Nanobody mutations against a Flavobacterium 5-formyltetrahydrofolate cyclo-ligase

The nanobody covers a mostly helical surface on 5-formyltetrahydrofolate cyclo-ligase from Flavobacterium. Aromatic and aliphatic side chains lie there beside a glutamine and an aspartate, and neighbouring loops add a glycine and a histidine. The structures described here, and the effects on binding read from them, are computed rather than measured.

Target sequence: MRCTICLSKSRLRSNHNSIKMTDKNSLRALYKKKRLELTLAELTKANSRIFEQFQKIDFSECNLIHLYTPIAKWNEPDTVLLRDFLYAIGKRCATGIVVENSTEMQQVEIFHDTQFRKNNWDIPEPVEAKTIAVSEIDLVVVPLLCCDKEGNRVGYGKGFYDVFLRKCKPNVQAIGLSFFEPLREVISAEAHDVKLSGLLSPNQFYRF

Starting nanobody sequence: EVQLVESGGGLVQAGGSLRLSCVASGIDIEDNLMAWYRQPPGNERDWVATIYYSNLWYADSVKGRFTVSRDNAKNTLYLQMNSLEPEDTATYYCWDASSHIWGQGTLVTVSS

Modelled complex:
């Protein structure tokens, strides 16, 4: 790059400038494509390396951890191994169920043997799960497409996790999972956006 | 297909030691996250210890007294229990994370 020219060209010429790299819609399209292009072998290796980093987190102050339920067709980083590990070190886990016609999620407790069933939108949801209070959650594993080195993130554009994280207690840890490294450039942030506390990539755990 | 069989339970005096075994079939314990749990009479099942490759985790109540280990050649998980207390009385289970399979359990009774 070094060459960061203008958006003024009207043709196919693109001078991939910081404006284009910080445009959330362009980033969504790019990172959806990058995720879907990963082979099964690459996904398996990346998930294993993320799990290695996850094992190094100090959970001594955490009792209840929120995990998103991965949507397999979107190649989301795997949280099932994380759940099983957390259970196997004596922690409780929760996940969110989307409230119809809302940006809110109801939090429910999940266990190693919790059964999931796809809802009318083809999204897996726990079958018969006990509701828990958002204030009980100590750490949230946040789904995302990409993030920058300041903890700003690009999600799927619906705002569910920003709403959820604002309802969490002030000291909640918000940790993203990504197969990709944080961006060099800063993502533009809205006043209501909630920054990540850190990111787990296959290569390392970034603290922000 | 996956089967876990615990053994080595029994009656032991407070302050004594006991070693539990869990023989696995249908999985290779070397590559799996394996855990010990216990269920005191009339109570919920509680986590005890976990091993995954070279990493070990212990419940606070057993740290310094219990050691989890494995013998990959025998496909066997172990729990060495030292300085046993009456509070350690429980049925002990091994658990495999990948299959979510539990063993049948082995009873440990610690007499005062």
């Amino acid at each position: 790059m070094r060459c960061t020219i203008c958006l003024s060209k009207s043709r196919l010429r693109s001078n991939h400038n910081s404006i284009k790299m910080t445009d959330k819609n362009s980033l969504r399209a790019l990172y959806k494509k990058k995720r879907l292009e990963l082979t099964l072998a690459e996904l398996t290796k990346a998930n294993s390396r993320i799990f290695e980093q996850f094992q190094k987190i100090d959970f001594s102050e955490c009792n209840l951890i929120h995990l998103y339920t991965p949507i397999a067709k979107w190649n989301e980083p795997d949280t099932v191994l994380l759940r099983d590990f957390l259970y196997a070190i004596g922690k409780r886990c929760a996940t969110g169920i989307v409230v119809e016609n809302s940006t809110e999620m109801q939090q429910v407790e999940i266990f190693h043997d919790t059964q999931f069933r796809k809802n009318n939108w083809d999204i897996p949801e726990p079958v018969e799960a006990k509701t828990i209070a958002v204030s009980e959650i100590d750490l949230v594993v946040v789904p995302l497409l990409c993030c920058d080195k300041e903890g700003n993130r690009v999600g799927y554009g619906k705002g569910f996790y920003d709403v959820f994280l604002r309802k969490c207690k002030p000291n909640v840890q918000a940790i993203g999972l990504s197969f990709f490294e944080p961006l060099r450039e800063v993502i533009s942030a809205e006043a209501h956006d909630v920054k990540l506390s850190g990111l787990l990539s296959p290569n390392q755990f970034y603290r922000f | 297909e996956v089967q876990l069989v615990e053994s080595g339970g029994g009656l032991v005096q407070a302050g004594g030691s006991l070693r539990l075994s869990c023989v696995a079939s249908g999985i290779d314990i070397e590559d799996n996250l394996m855990a010990w749990y216990r269920q005191p009479p009339g109570n919920e099942r509680d986590w005890v210890a976990t091993i995954y490759y070279s990493n070990l985790w212990y419940a606070d109540s057993v740290k310094g007294r219990f050691t989890v280990s494995r013998d990959n050649a025998k496909n066997t998980l172990y729990l060495q229990m030292n300085s046993l207390e009456p509070e350690d009385t429980a049925t002990y289970y091994c658990w495999d994370a990948s299959s979510h399979i539990w063993g049948q359990g082995t009873l440990v009774t610690v007499s005062s």

Residues are numbered sequentially along each chain, without an antibody numbering scheme. In the starting model, the nanobody's L33, Y52 and W57 cover the target's F51, Q55, F85, A88 and I89, and its N55 hydrogen-bonds to Q55. Nanobody residues Y37, W47 and T50 hydrogen-bond to the target backbone at Y87 and A88, while W95 and H100 in CDR3 reach toward the target's H112. All mutations are in the nanobody, and each variant is compared with the parent sequence, the best design up to that point.

S98T, in CDR3, is predicted to be advantageous. Neither serine nor threonine touches the target consistently in this comparison, and the nanobody's H100 loses a hydrogen bond to the backbone of the target's H112, so the contacts do not explain the gain. T98 is carried forward.

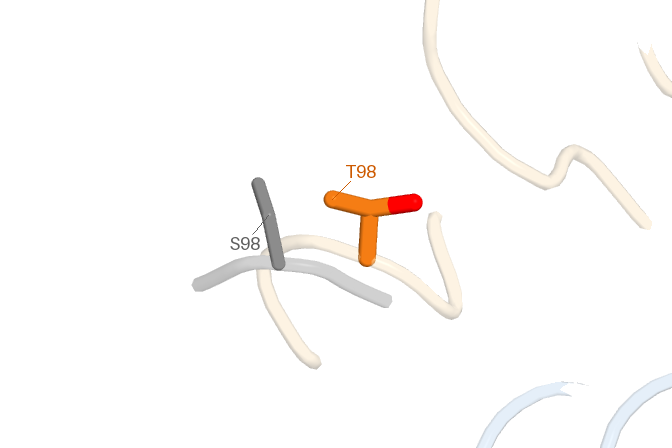
Close-up of S98T with the old side chain in gray and the new one in orange; target residues, blue in these close-ups, are too distant to appear here. Throughout, dashed lines are the polar contacts of just the one model drawn; only those that persist from model to model count as bonds in the text.

The CDR1 variant L33F is predicted to bind far worse. The parent's leucine rests against the target's F85, whereas the phenylalanine variant cannot be placed reliably on the target. A rigid ring may not fit the space that leucine fills, and L33 stays.

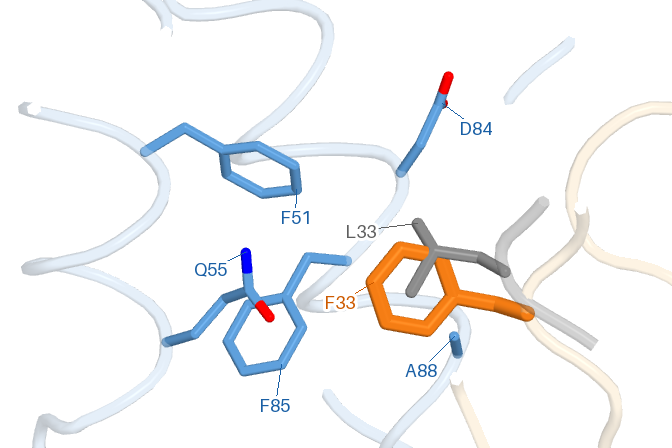
L33F with the target's F51, Q55, D84, F85 and A88.

With W57I in CDR2, predicted binding is sharply reduced. Tryptophan lays its broad ring system over the target's F85 and I89, and with isoleucine no dependable complex emerges. Both residues are hydrophobic, so the position probably also needs the size and flat face of tryptophan, which is kept.

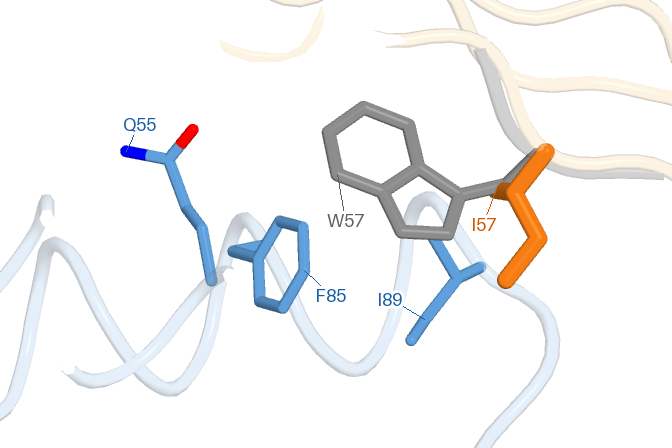
W57I laid onto the earlier design's pose, with the target's Q55, F85 and I89.

N55V, also in CDR2, is predicted to be strongly deleterious. The asparagine hydrogen-bonds to the target's Q55, a natural pairing of amides that can each donate and accept. Valine's side chain can do neither, which may be why the variant's placement becomes uncertain. The parent sequence keeps N55.

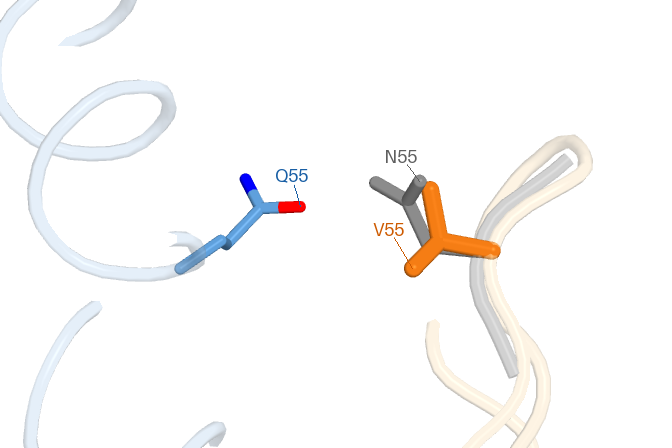
N55V superposed on the earlier design's pose, beside the target's Q55.

The variant with H100N in CDR3 is predicted to bind more tightly. Histidine touches and hydrogen-bonds to the target's D84, while asparagine gives up that interaction and lies against the target's H112. The nanobody's A97 now contacts the target's A88 and forms a backbone hydrogen bond to H112. In exchange, nanobody W47 loses contact with A88, and W95 with both A88 and H112. The smaller residue seems to let CDR3 settle into a more favorable position. N100 joins the parent sequence.

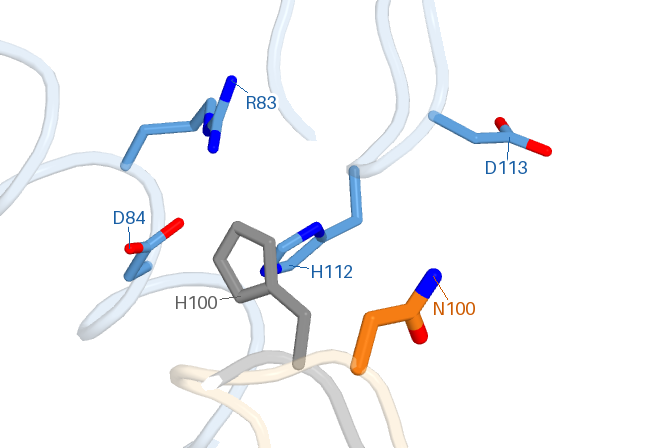
H100N among the target's R83, D84, H112 and D113.

The CDR3 pair A97V/N100D is predicted to be tolerated, with about the same result as the parent sequence. Valine keeps alanine's contact with the target's A88 and its backbone hydrogen bond to H112, and also reaches D84. Aspartate, close to asparagine in shape, still lies against the target's H112, and the nanobody's W95 regains contact there. The added contacts bring no net benefit, although opposing effects of the mutations could be cancelling. Neither is adopted.

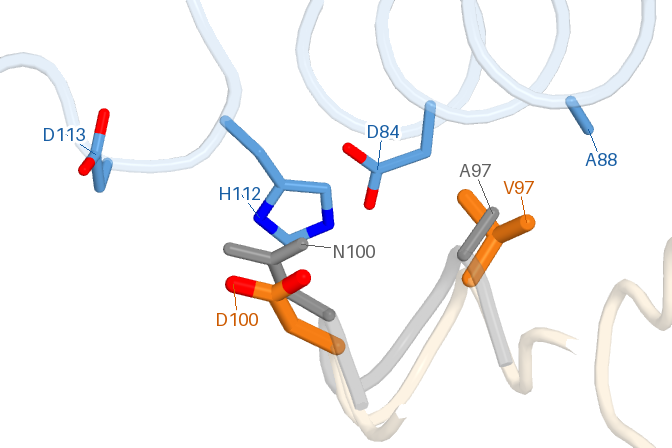
A97V/N100D with the target's D84, A88, H112 and D113.

L33F/W95F, spanning CDR1 and CDR3, is predicted to be very damaging. In the parent sequence, L33 now nestles against the target's D84, F85 and A88, and W95 lies against its Y87. The variant has no trustworthy binding arrangement and is dropped. Since L33F alone already had this effect, little can be learned about phenylalanine at position 95.

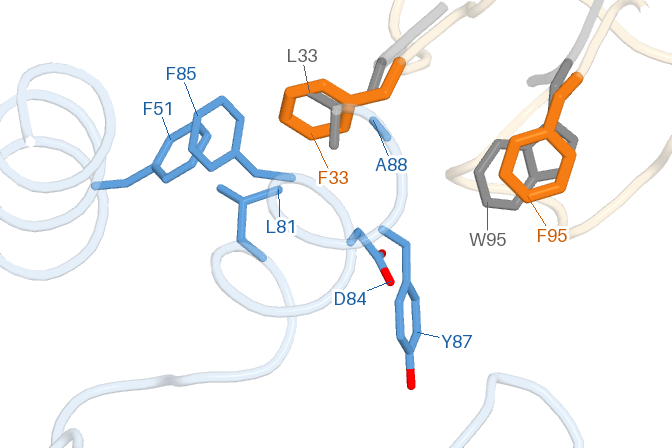
L33F/W95F with target residues including D84, F85, Y87 and A88.

Predicted binding is essentially unchanged by D28T in CDR1. Neither residue makes a lasting contact with the target, which is consistent with the loss of a negative charge here mattering little. The parent sequence retains D28.

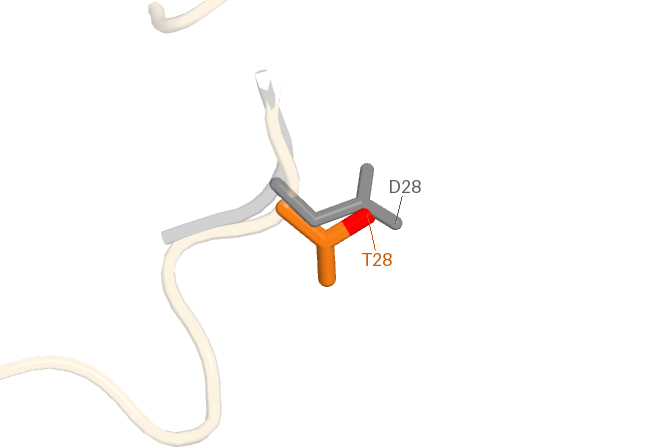
Close-up of D28T, with no target residue near enough to be drawn.

The CDR2 variant Y52R/N55T is predicted to bind much more weakly. In the parent, Y52 leans on the target's F51 and Q55, and N55 hydrogen-bonds to Q55, but the variant yields no credible model of the complex. Arginine replaces an aromatic ring with a flexible, charged chain, and threonine, though polar, may be too short to reach the glutamine. Either change could be responsible, and both are discarded.

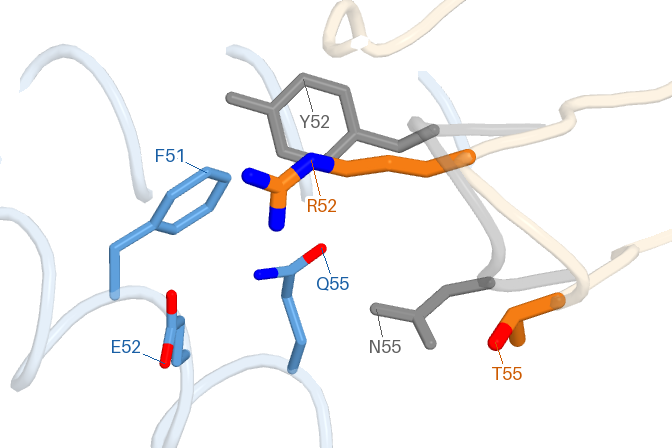
Y52R/N55T beside the target's F51, E52 and Q55.

For W57M/A97I, in CDR2 and CDR3, predicted binding is greatly reduced. The parent's W57 spans the target's Q55, F85 and I89, while its A97 touches A88 and makes the backbone hydrogen bond to H112. The variant's position on the target is unresolved. Losing the tryptophan is a plausible cause, given the result for W57I, but isoleucine might also crowd the target's A88. The parent sequence stands.

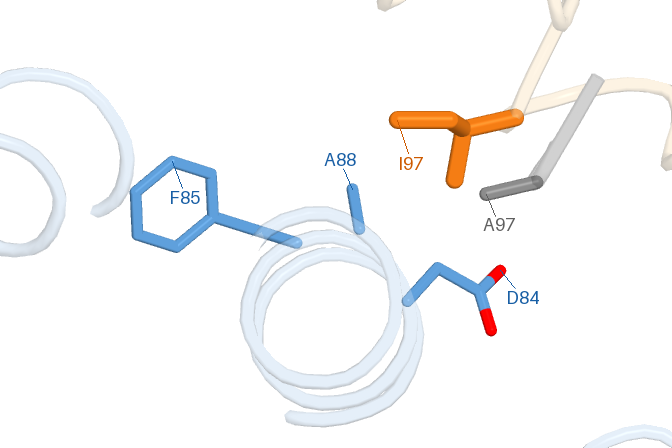
The A97I mutation with the target's D84, F85 and A88.

L33H in CDR1 is predicted to be highly deleterious. Leucine fits against the target's D84, F85 and A88, and with histidine the nanobody has no well-defined placement. Histidine could in principle hydrogen-bond to D84, but it brings a rigid, polar ring into a largely nonpolar spot. It is not kept.

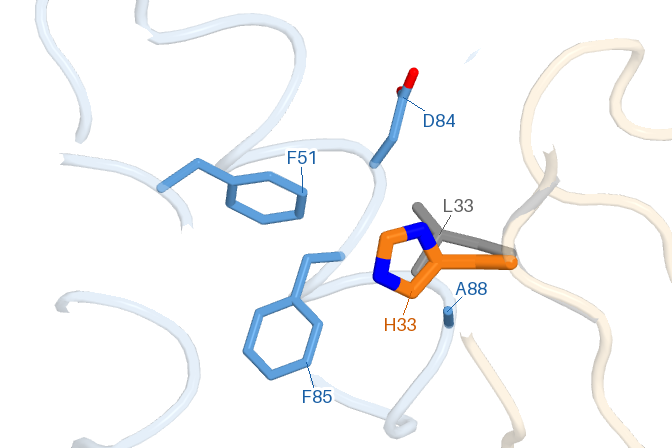
L33H laid onto the earlier design's pose, with the target's F51, D84, F85 and A88.

The L33W variant is predicted to bind far more weakly. Leucine's contacts with the target's D84, F85 and A88 again give way to an unreliable model. Phenylalanine, histidine and tryptophan differ in polarity but all carry flat rings, which suggests that shape is the shared problem. L33 remains.

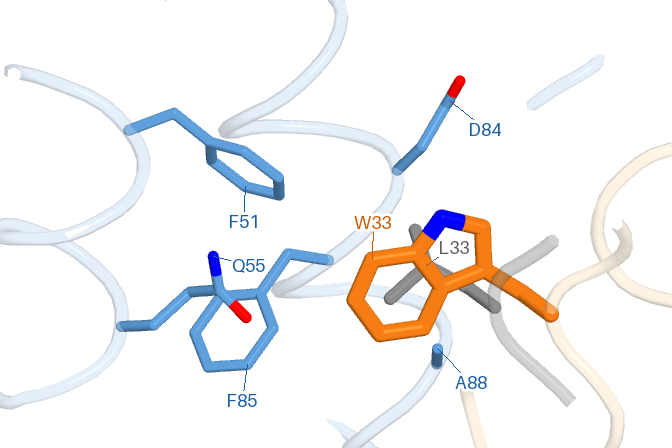
L33W with the target's F51, Q55, D84, F85 and A88.

N32K/L56T, in CDR1 and CDR2, is predicted to be beneficial. Neither position contacts the target consistently before or after, so direct interactions do not account for the improvement. Both are next to interface residues of the nanobody and might influence how those are held, but that is conjecture, and their effects cannot be separated. Both enter the parent sequence.

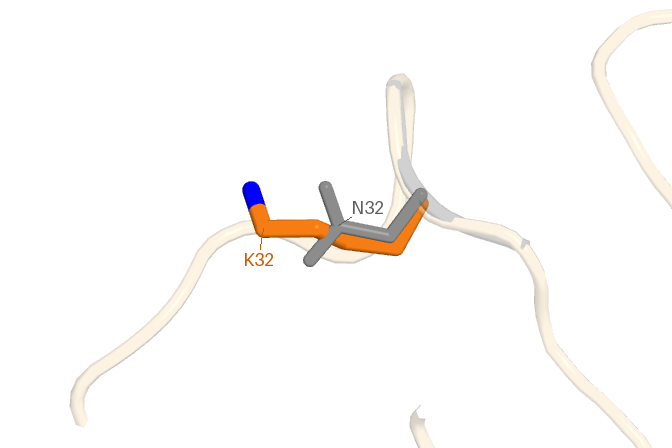
The N32K mutation, with no target residue close enough to be shown.

N100T in CDR3 is predicted to bind much worse. Threonine still touches the target's H112, as asparagine does, but the nanobody's A97 loses its contact with the target's A88 and its backbone hydrogen bond to H112. Framework residue Y37 also loses a hydrogen bond to the backbone of the target's G90. Threonine branches close to the main chain and may shift CDR3, disturbing contacts well beyond its own. N100 is retained.

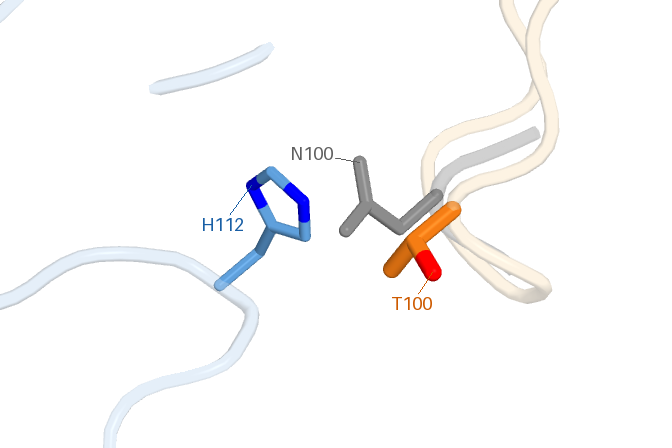
N100T next to the target's H112.

L33I/N100H, in CDR1 and CDR3, is predicted to be severely damaging. Isoleucine keeps leucine's contacts with the target's D84 and F85 but misses A88, which the nanobody's W47 now touches. Histidine stays against the target's H112 and recovers its contact and hydrogen bond with D84. However, the hydrogen bonds from nanobody Y37 to the target's G90 backbone and from the A97 backbone to H112 both disappear. Restoring histidine probably undoes the CDR3 arrangement seen with asparagine, though isoleucine may share the blame. Neither mutation is carried forward.

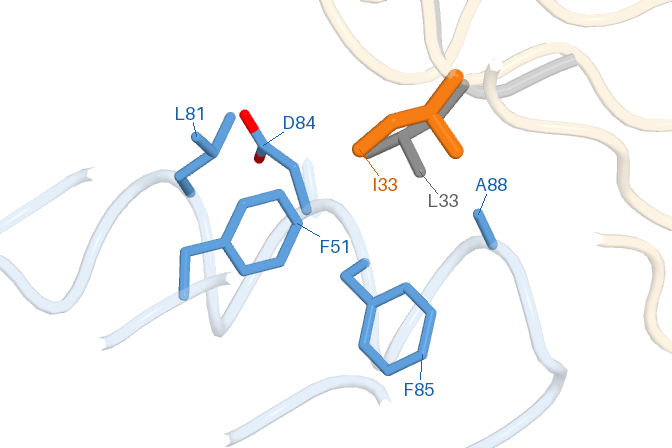
The L33I mutation with the target's F51, L81, D84, F85 and A88.

The best design overall carries N32K/L56T/S98T/H100N. It is predicted to bind far better than the starting nanobody, and its interface is modelled with confidence.

Final nanobody sequence: EVQLVESGGGLVQAGGSLRLSCVASGIDIEDKLMAWYRQPPGNERDWVATIYYSNTWYADSVKGRFTVSRDNAKNTLYLQMNSLEPEDTATYYCWDATSNIWGQGTLVTVSS

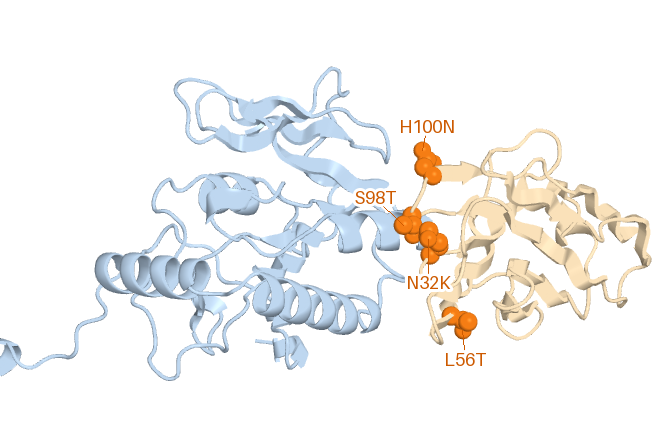
The whole final complex, with the target in pale blue, the nanobody in pale orange and the side chains that differ from the start as orange spheres.

On the helical face of this target, the predictions favor leucine at nanobody position 33 against the target's D84, F85 and A88, and tryptophan at 57 across Q55, F85 and I89. They also favor keeping the nanobody's aromatic Y52 against the target's F51 and Q55, and the amide of N55 as a hydrogen-bond partner for Q55. Nanobody residues Y37, W47 and T50 hydrogen-bond to the target backbone at Y87, A88 and G90, though they were never varied, and W95 lies against the target's Y87.

Near the target's H112, the predictions favor asparagine at nanobody position 100 and a small residue at 97, with the backbones of A97 and T98 hydrogen-bonding to that histidine. Valine at 97 and aspartate at 100 are tolerated as a pair. T98 and the K32/T56 pair are also favored, for reasons the contacts leave unclear. The changes to avoid are rings at 33, smaller aliphatic replacements for W57, loss of the amide at 55, and threonine or histidine at 100, even though histidine offers a hydrogen bond to the target's D84.